# Shaping a minibinder against a BrnT family toxin

The starting design is an 83-residue minibinder that lays a loop along a strand of its target, a bacterial BrnT family toxin. Every structure and binding outcome here comes from computational prediction, not measurement.

Target sequence: MRFEFDPAKDTSNLEKHGLSLSLASRLEWQDALVWVDSRFEYGECRMIALAPDTGILYFVAFVDRGTARRIISLRRANRREVKHYVQNDQSQNNDP

Starting binder: MSKFEEYSEELAAAGKDIERIEEVFDDILRRRGVPPLFPFSPGPRIIYDEEAERFARKALNNPEASPDNVRQGAELLAIRRLR

The predicted pose of the binder on its target:
């Protein structure tokens, strides 16, 4: 999986959230909780992930194109999103 | 029968056997003319909800859908079998 992003989106994300979109490549995607973004136009499938890195949970908006994952935005998960992630970890699907 | 329903039935016949699901997934993409970029992987836990079904139905039932949308729609259907 190759990660990519628009440099303009990266600049905007840094200003808004204090995080570079390049962080996406370090996330533990194998442990992510993912769903289709309901606020999305139907032109392409924008996805949301809750993905951890070193004990911190991140909220990532992305679209997969070909073999690349295009990162649109990235921020720390809020408390409700952490709860959502933990509640889905109660299944037998091995989320810690 | 719509393509969404046709593919759903093909994937249902694979049960929860990942290798069989991957074979059906690849066959669906081949029939749609979508390049086999990489094999199906269950990877992260994807929630199959109303939005996932709405997207998959629209993408798979549209003969002019982009290769990326066809792949994503088929992937959502495959994930439904595992979740």
């Amino acid at each position: 999986m190759r990660f990519e992003f628009d440099p303009a989106k990266d600049t905007s994300n840094l200003e808004k959230h204090g995080l570079s979109l390049s962080l996406a490549s370090r996330l533990e995607w194998q442990d992510a909780l993912v769903w289709v973004d309901s606020r999305f136009e139907y032109g392409e499938c924008r996805m949301i992930a809750l993905a951890p890195d070193t004990g911190i949970l991140y909220f990532v908006a992305f679209v997969d194109r070909g073999t690349a994952r295009r990162i649109i935005s990235l921020r720390r998960a809020n408390r409700r999103e952490v709860k959502h992630y933990v509640q889905n970890d109660q299944s037998q699907n091995n989320d810690p | 029968m719509s393509k969404f329903e046709e593919y759903s039935e093909e994937l249902a016949a694979a049960g929860k056997d990942i290798e069989r699901i991957e074979e059906v997934f690849d066959d669906i993409l081949r029939r749609r003319g979508v390049p086999p970029l990489f094999p199906f992987s269950p990877g992260p836990r994807i929630i199959y909800d109303e939005e996932a079904e709405r997207f998959a139905r629209k993408a798979l039932n549209n003969p002019e859908a982009s290769p990326d949308n066809v792949r994503q729609g088929a992937e959502l259907l495959a994930i439904r079998r595992l979740r």

Binder Arg45 and Ile47 form backbone hydrogen bonds with target Val34. Two binder helices cover target Val36 and Cys45, while binder Leu37, Phe38 and Asp68 meet the target loop around Gly66. Each candidate is compared with the parent sequence, the best design so far.

## The binder loop and its flanks

Q: Binder Leu37 rests on target Gly66 and Thr67, Phe38 on Thr67, and Phe55 on Cys45. What follows from mutating leucine 37 to proline, phenylalanine 38 to valine and phenylalanine 55 to isoleucine?

A: The candidate is predicted to bind much more weakly. Ile55 still meets target Cys45, but Pro37 only grazes Thr67 and Val38 loses steady contact, suggesting a loosened hold on that loop.

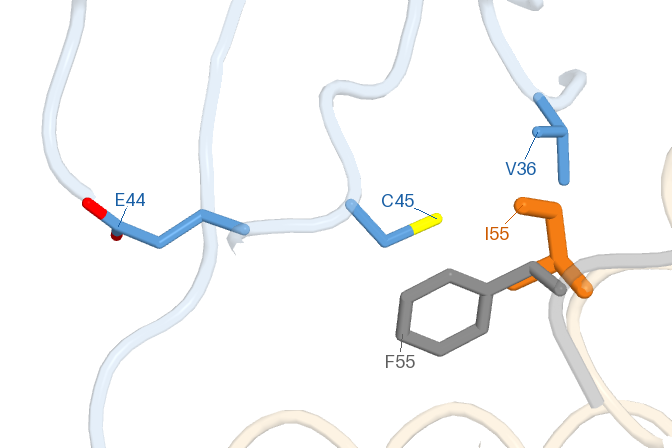
Phenylalanine 55 (gray) to isoleucine (orange), with target Val36, Glu44 and Cys45 in blue. Throughout, dashed lines are the polar contacts of just the one model drawn; the text goes by what most predictions agree on, which may be fewer bonds.

Q: Binder Phe38 touches target Thr67, Ile47 lies against Leu33 and Trp35, and Arg83 has no stable partner. What about phenylalanine 38 to leucine, isoleucine 47 to valine and arginine 83 to methionine?

A: This is expected to hurt. Leu38 lets go of target Thr67, and Val47 keeps its backbone bond but misses Trp35. Smaller side chains probably cover the surface less well.

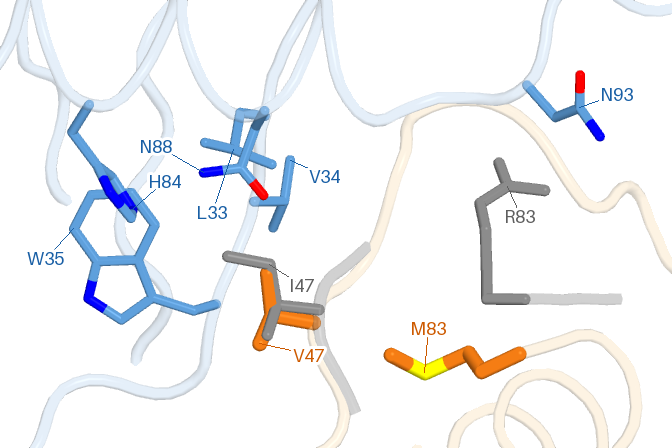
Isoleucine 47 to valine and arginine 83 to methionine, with target Leu33, Val34 and Trp35.

Q: Binder Arg45 pairs its backbone with target Ala32 and Val34 and contacts Leu33 and Asn88, while Arg54 and Arg83 lack steady partners. How do arginine 45 to proline, arginine 54 to lysine and arginine 83 to leucine fare?

A: They are predicted to destabilize the complex greatly. Pro45 loses the backbone bonds, plausibly because proline has no amide hydrogen to donate and restricts the chain's shape.

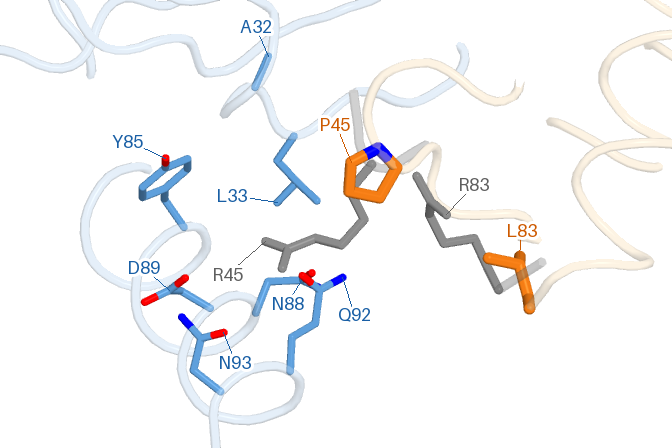
Arginine 45 to proline and arginine 83 to leucine, with target Ala32, Leu33 and Asn88.

## The helices and the adjoining loop

Q: Binder Asp49 brushes target Trp35, Ala52 brushes Val36, and Asp68 touches Arg65 while hydrogen bonding to the Gly66 backbone. What comes of aspartate 49 to lysine, alanine 52 to phenylalanine and aspartate 68 to histidine?

A: The set is predicted to be severely damaging, and no reliable binding arrangement emerges. Crowding at 52 or a lost hydrogen bond at 68 could be responsible.

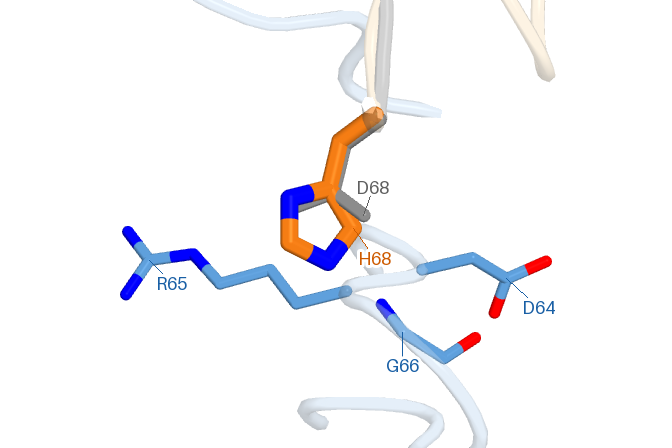
Aspartate 68 to histidine, overlaid on the parent's pose, with target Asp64, Arg65 and Gly66.

Q: Binder Ile46 sits on target Val34, Glu51 on Val36 and Ser38, and Asp68 by Arg65 and Gly66. What do isoleucine 46 to leucine, glutamate 51 to arginine and aspartate 68 to glutamate do?

A: They are predicted to diminish binding sharply, leaving the binder's placement uncertain. The charge reversal is a suspect, though altered branching or length might also spoil a close fit.

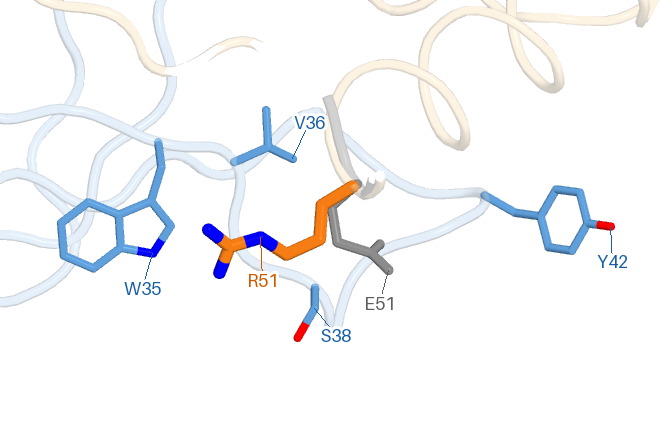
Glutamate 51 to arginine, with target Val36, Ser38 and Tyr42.

## Along the target strand

Q: Binder Leu37 meets target Gly66 and Thr67, while Arg45 and Ile47 hold Leu33 and Val34. What is the effect of leucine 37 to aspartate, arginine 45 to lysine and isoleucine 47 to tyrosine?

A: Far weaker binding is predicted, with no dependable docking. Keeping the positive charge at 45 is not enough here; a charge at 37 or a ring at 47 may disrupt packing.

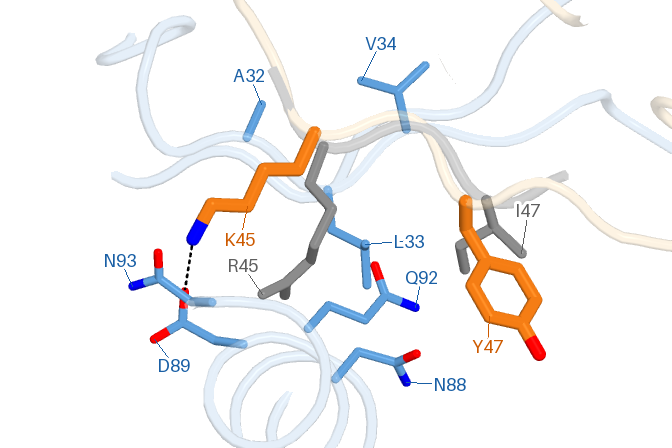
Arginine 45 to lysine and isoleucine 47 to tyrosine, with target Leu33, Val34 and Asn88.

Q: Binder Asn69 hydrogen bonds to the backbone of target Gly43, with Leu37 on the Gly66 loop and Arg45 on the strand. How about leucine 37 to proline, arginine 45 to glycine and asparagine 69 to aspartate?

A: These mutations are expected to hurt badly, and the binder finds no convincing position. Three anchors change together, and glycine's flexibility may make strand pairing more costly.

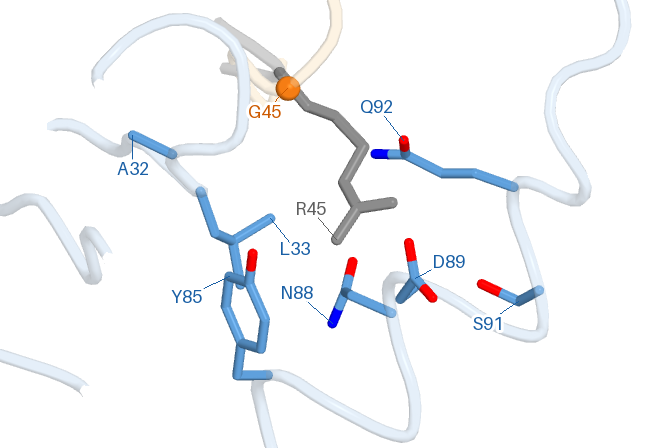
Arginine 45 to glycine, with target Ala32, Leu33 and Asn88.

Q: Binder Arg45 also bonds to the backbone of target Asn88, Ile46 covers Val34, and Phe55 covers Cys45. What results from arginine 45 to histidine, isoleucine 46 to valine and phenylalanine 55 to methionine?

A: The combination is predicted to diminish binding. His45 preserves strand pairing but loses target Asn88, Val46 hardly reaches Val34, and the bond to Gly43 disappears. Met55 adds contact with target Phe40, apparently too little to compensate.

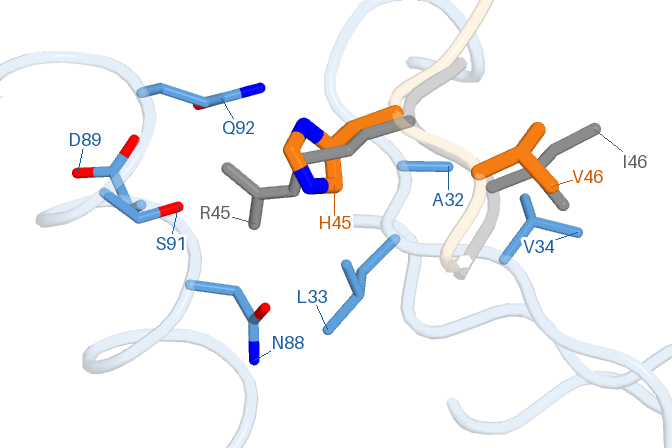
Arginine 45 to histidine and isoleucine 46 to valine, with target Leu33, Val34 and Gln92.

Q: Binder Pro44 lies on target Ala32 and Val34, Arg45 reaches Asn88, and Ile47 reaches Trp35. How do proline 44 to tyrosine, arginine 45 to phenylalanine and isoleucine 47 to valine compare?

A: This candidate is predicted to bind more weakly. Backbone pairing survives, but Tyr44 loses target Ala32, Phe45 trades Asn88 for Gln92, and Val47 again misses Trp35. Side-chain fit seems to matter even when the backbones still pair.

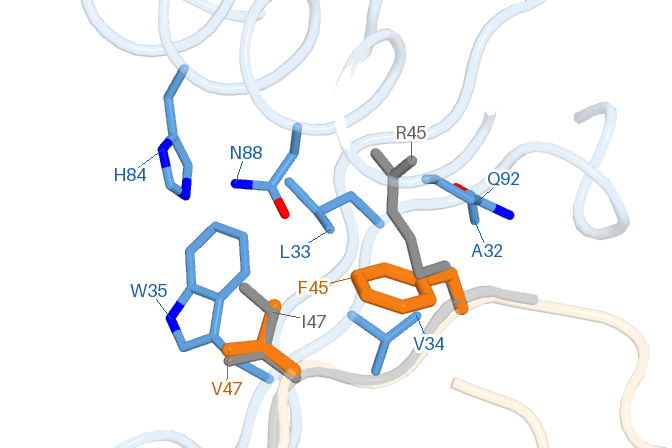
Arginine 45 to phenylalanine and isoleucine 47 to valine, with target Leu33, Trp35 and Gln92.

## Around target Cys45

Q: Binder Gln72 leans on target Cys45 and Pro44 on Ala32 and Val34, whereas Arg54 makes no lasting contact. What happens with proline 44 to tryptophan, arginine 54 to tyrosine and glutamine 72 to tryptophan?

A: They are predicted to destabilize the complex severely. No trustworthy pose remains, perhaps because the tryptophans demand too much room.

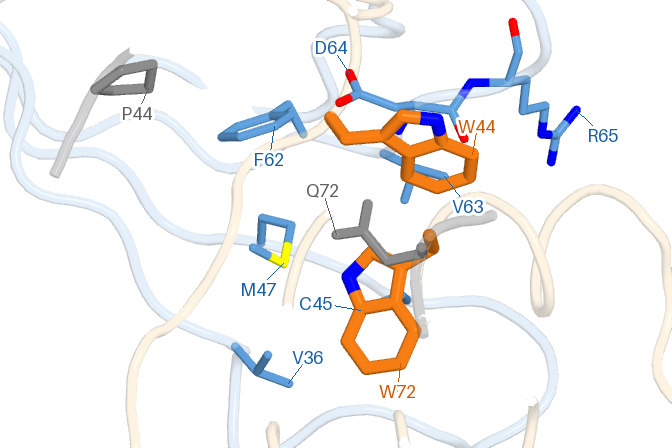
Proline 44 to tryptophan and glutamine 72 to tryptophan, overlaid on the parent's pose, with target Val36, Cys45 and Met47.

Q: Binder Ala52 skims target Val36, Asn69 bonds to Gly43, and Gln72 touches Cys45. What about alanine 52 to isoleucine, asparagine 69 to leucine and glutamine 72 to phenylalanine?

A: This set is predicted to be highly damaging, with the docking unresolved. Leucine's side chain cannot replace asparagine's hydrogen bond, and the added hydrophobic bulk may fit poorly.

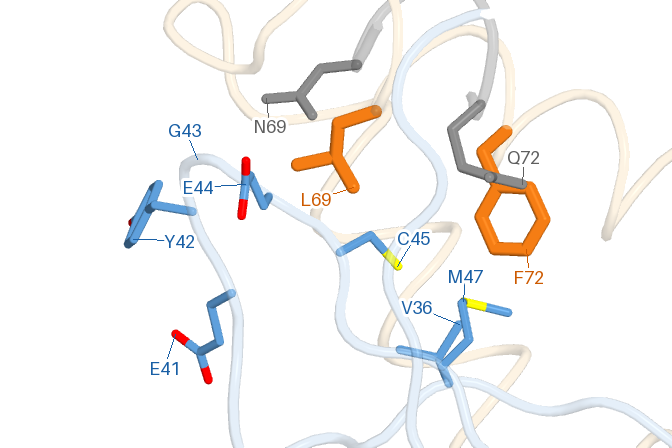
Glutamine 72 to phenylalanine and asparagine 69 to leucine, with target Gly43, Cys45 and Met47.

## The strand and its surroundings

Q: Binder Phe38 contacts target Thr67, Pro44 contacts Ala32 and Val34, and Glu51 contacts Val36 and Ser38. What follows from phenylalanine 38 to arginine, proline 44 to glutamate and glutamate 51 to aspartate?

A: The candidate is predicted to bind more tightly and becomes the parent sequence. Arg38 forms a salt bridge with target Asp64 and a hydrogen bond to the Gly66 backbone. Binder Glu44 bridges to target Arg69, and Asp51 retains its predecessor's contacts. Complementary charges probably explain the gain, although no mutation is tested alone.

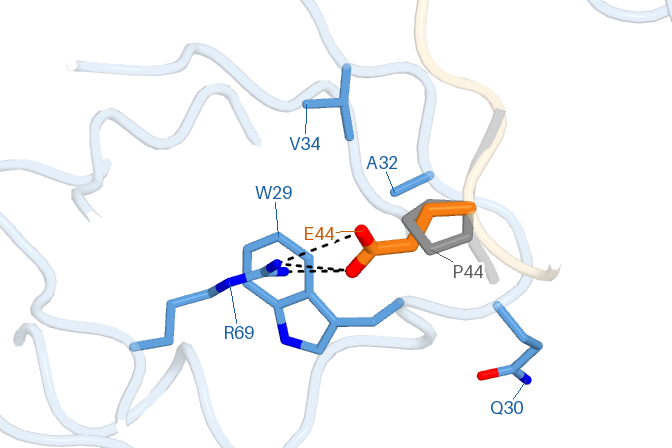
Proline 44 to glutamate, with target Ala32, Val34 and Arg69.

Q: Binder Arg45, still paired with the strand, now forms a salt bridge with target Asp89. Leu76 touches target Val36, and Arg71 has no regular partner. How do arginine 45 to tryptophan, arginine 71 to alanine and leucine 76 to phenylalanine fare?

A: They are expected to hurt. Trp45 keeps the backbone pairing and hydrogen bonds to target Gln92, and Phe76 adds target Cys45 and Met47. However, the Asp89 bridge vanishes and binder Glu75 approaches the like-charged target Asp64, so electrostatic costs may outweigh the extra packing.

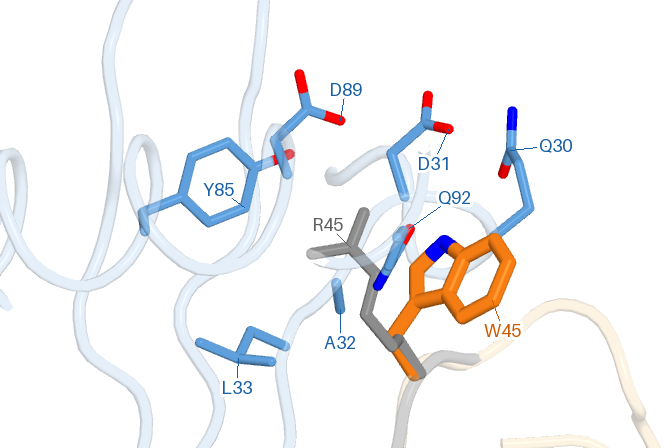
Arginine 45 to tryptophan, with target Leu33, Asp89 and Gln92.

Q: Binder Arg45 engages target Asp89, Asp51 meets Val36 and Ser38, and Asp68 holds Arg65 and Gly66. What do arginine 45 to asparagine, aspartate 51 to phenylalanine and aspartate 68 to glutamate do?

A: Binding is predicted to fall steeply, and no clear arrangement is found. Neutral asparagine cannot form the salt bridge, though either larger side chain may share the blame.

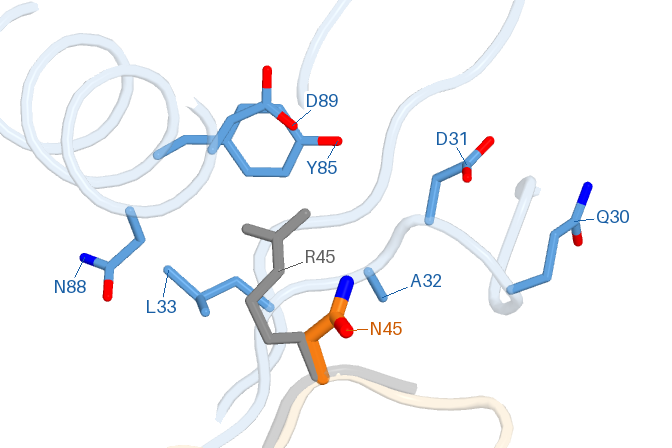
Arginine 45 to asparagine, with target Ala32, Leu33 and Asp89.

Q: Binder Ile47 nestles against target Leu33 and Trp35, Ala52 just reaches Val36, and Arg83 lacks a steady contact. What comes of isoleucine 47 to leucine, alanine 52 to valine and arginine 83 to tyrosine?

A: Together they are predicted to destabilize the complex greatly, leaving no credible placement. Leucine lacks the beta branching that suits strand pairing, and position 52 may have little spare room.

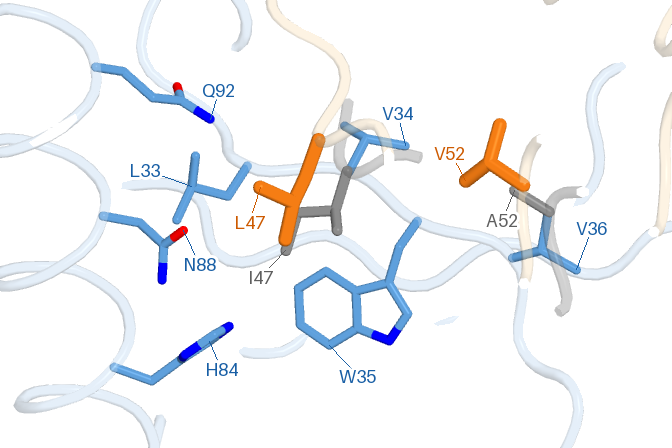
Isoleucine 47 to leucine and alanine 52 to valine, with target Leu33, Trp35 and Val36.

Q: Binder Ser41, Arg80 and Arg81 make no sustained contact with the target. What is the effect of serine 41 to asparagine, arginine 80 to lysine and arginine 81 to glutamine?

A: These mutations are predicted to be advantageous and are carried forward. None of the new residues steadily touches the target. Elsewhere, Arg38 gains packing against target Asp64 and Thr67, and Arg45 exchanges its Ala32 bond for one to the Asp31 backbone. The effect may be indirect; the contacts do not clearly explain it.

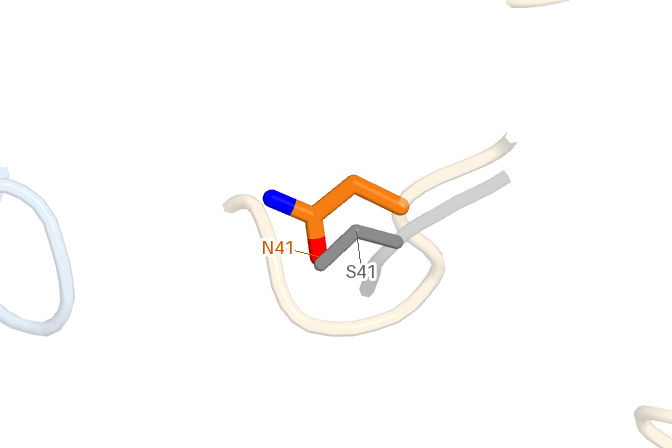
Serine 41 to asparagine, with no target residue near enough to draw.

## The interface as a whole

This last candidate is the best overall and is predicted to bind far more tightly than the starting design. It carries Arg38, Asn41, Glu44, Asp51, Lys80 and Gln81.

Final binder: MSKFEEYSEELAAAGKDIERIEEVFDDILRRRGVPPLRPFNPGERIIYDEDAERFARKALNNPEASPDNVRQGAELLAIKQLR

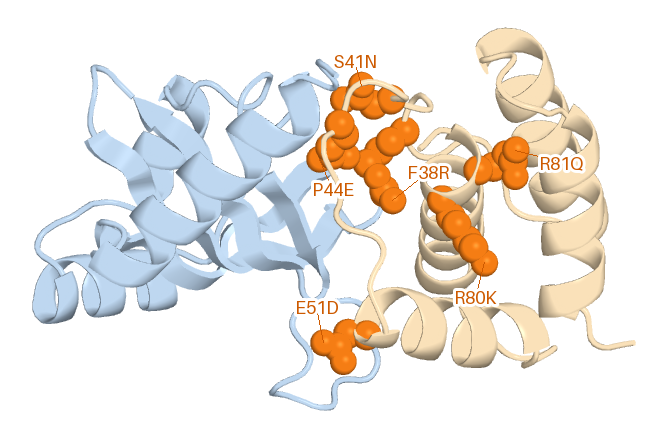
The final complex, with the target pale blue, the binder pale orange and side chains that differ from the start as orange spheres.

The predictions favor a binder loop whose backbone pairs with target Val34, with isoleucines at 46 and 47 covering target Leu33 through Trp35. Around this core they favor matched charges: arginine at 38 near target Asp64, glutamate at 44 for Arg69, and arginine at 45 for Asp89.

The preferred design also keeps hydrophobic Leu37, Phe55 and Leu76 against target Gly66, Cys45 and Val36, respectively. Its short polar Asp68 and Asn69 bond to the target backbone, while Asp51 and Gln72 complete the packing.

The predictions disfavor candidates that replace binder Arg45, Ile46, Ile47, Asp68 or Asn69, enlarge Ala52, or put an aromatic ring at 72. Because the mutations come in groups, these cautions apply most firmly to the combinations tried.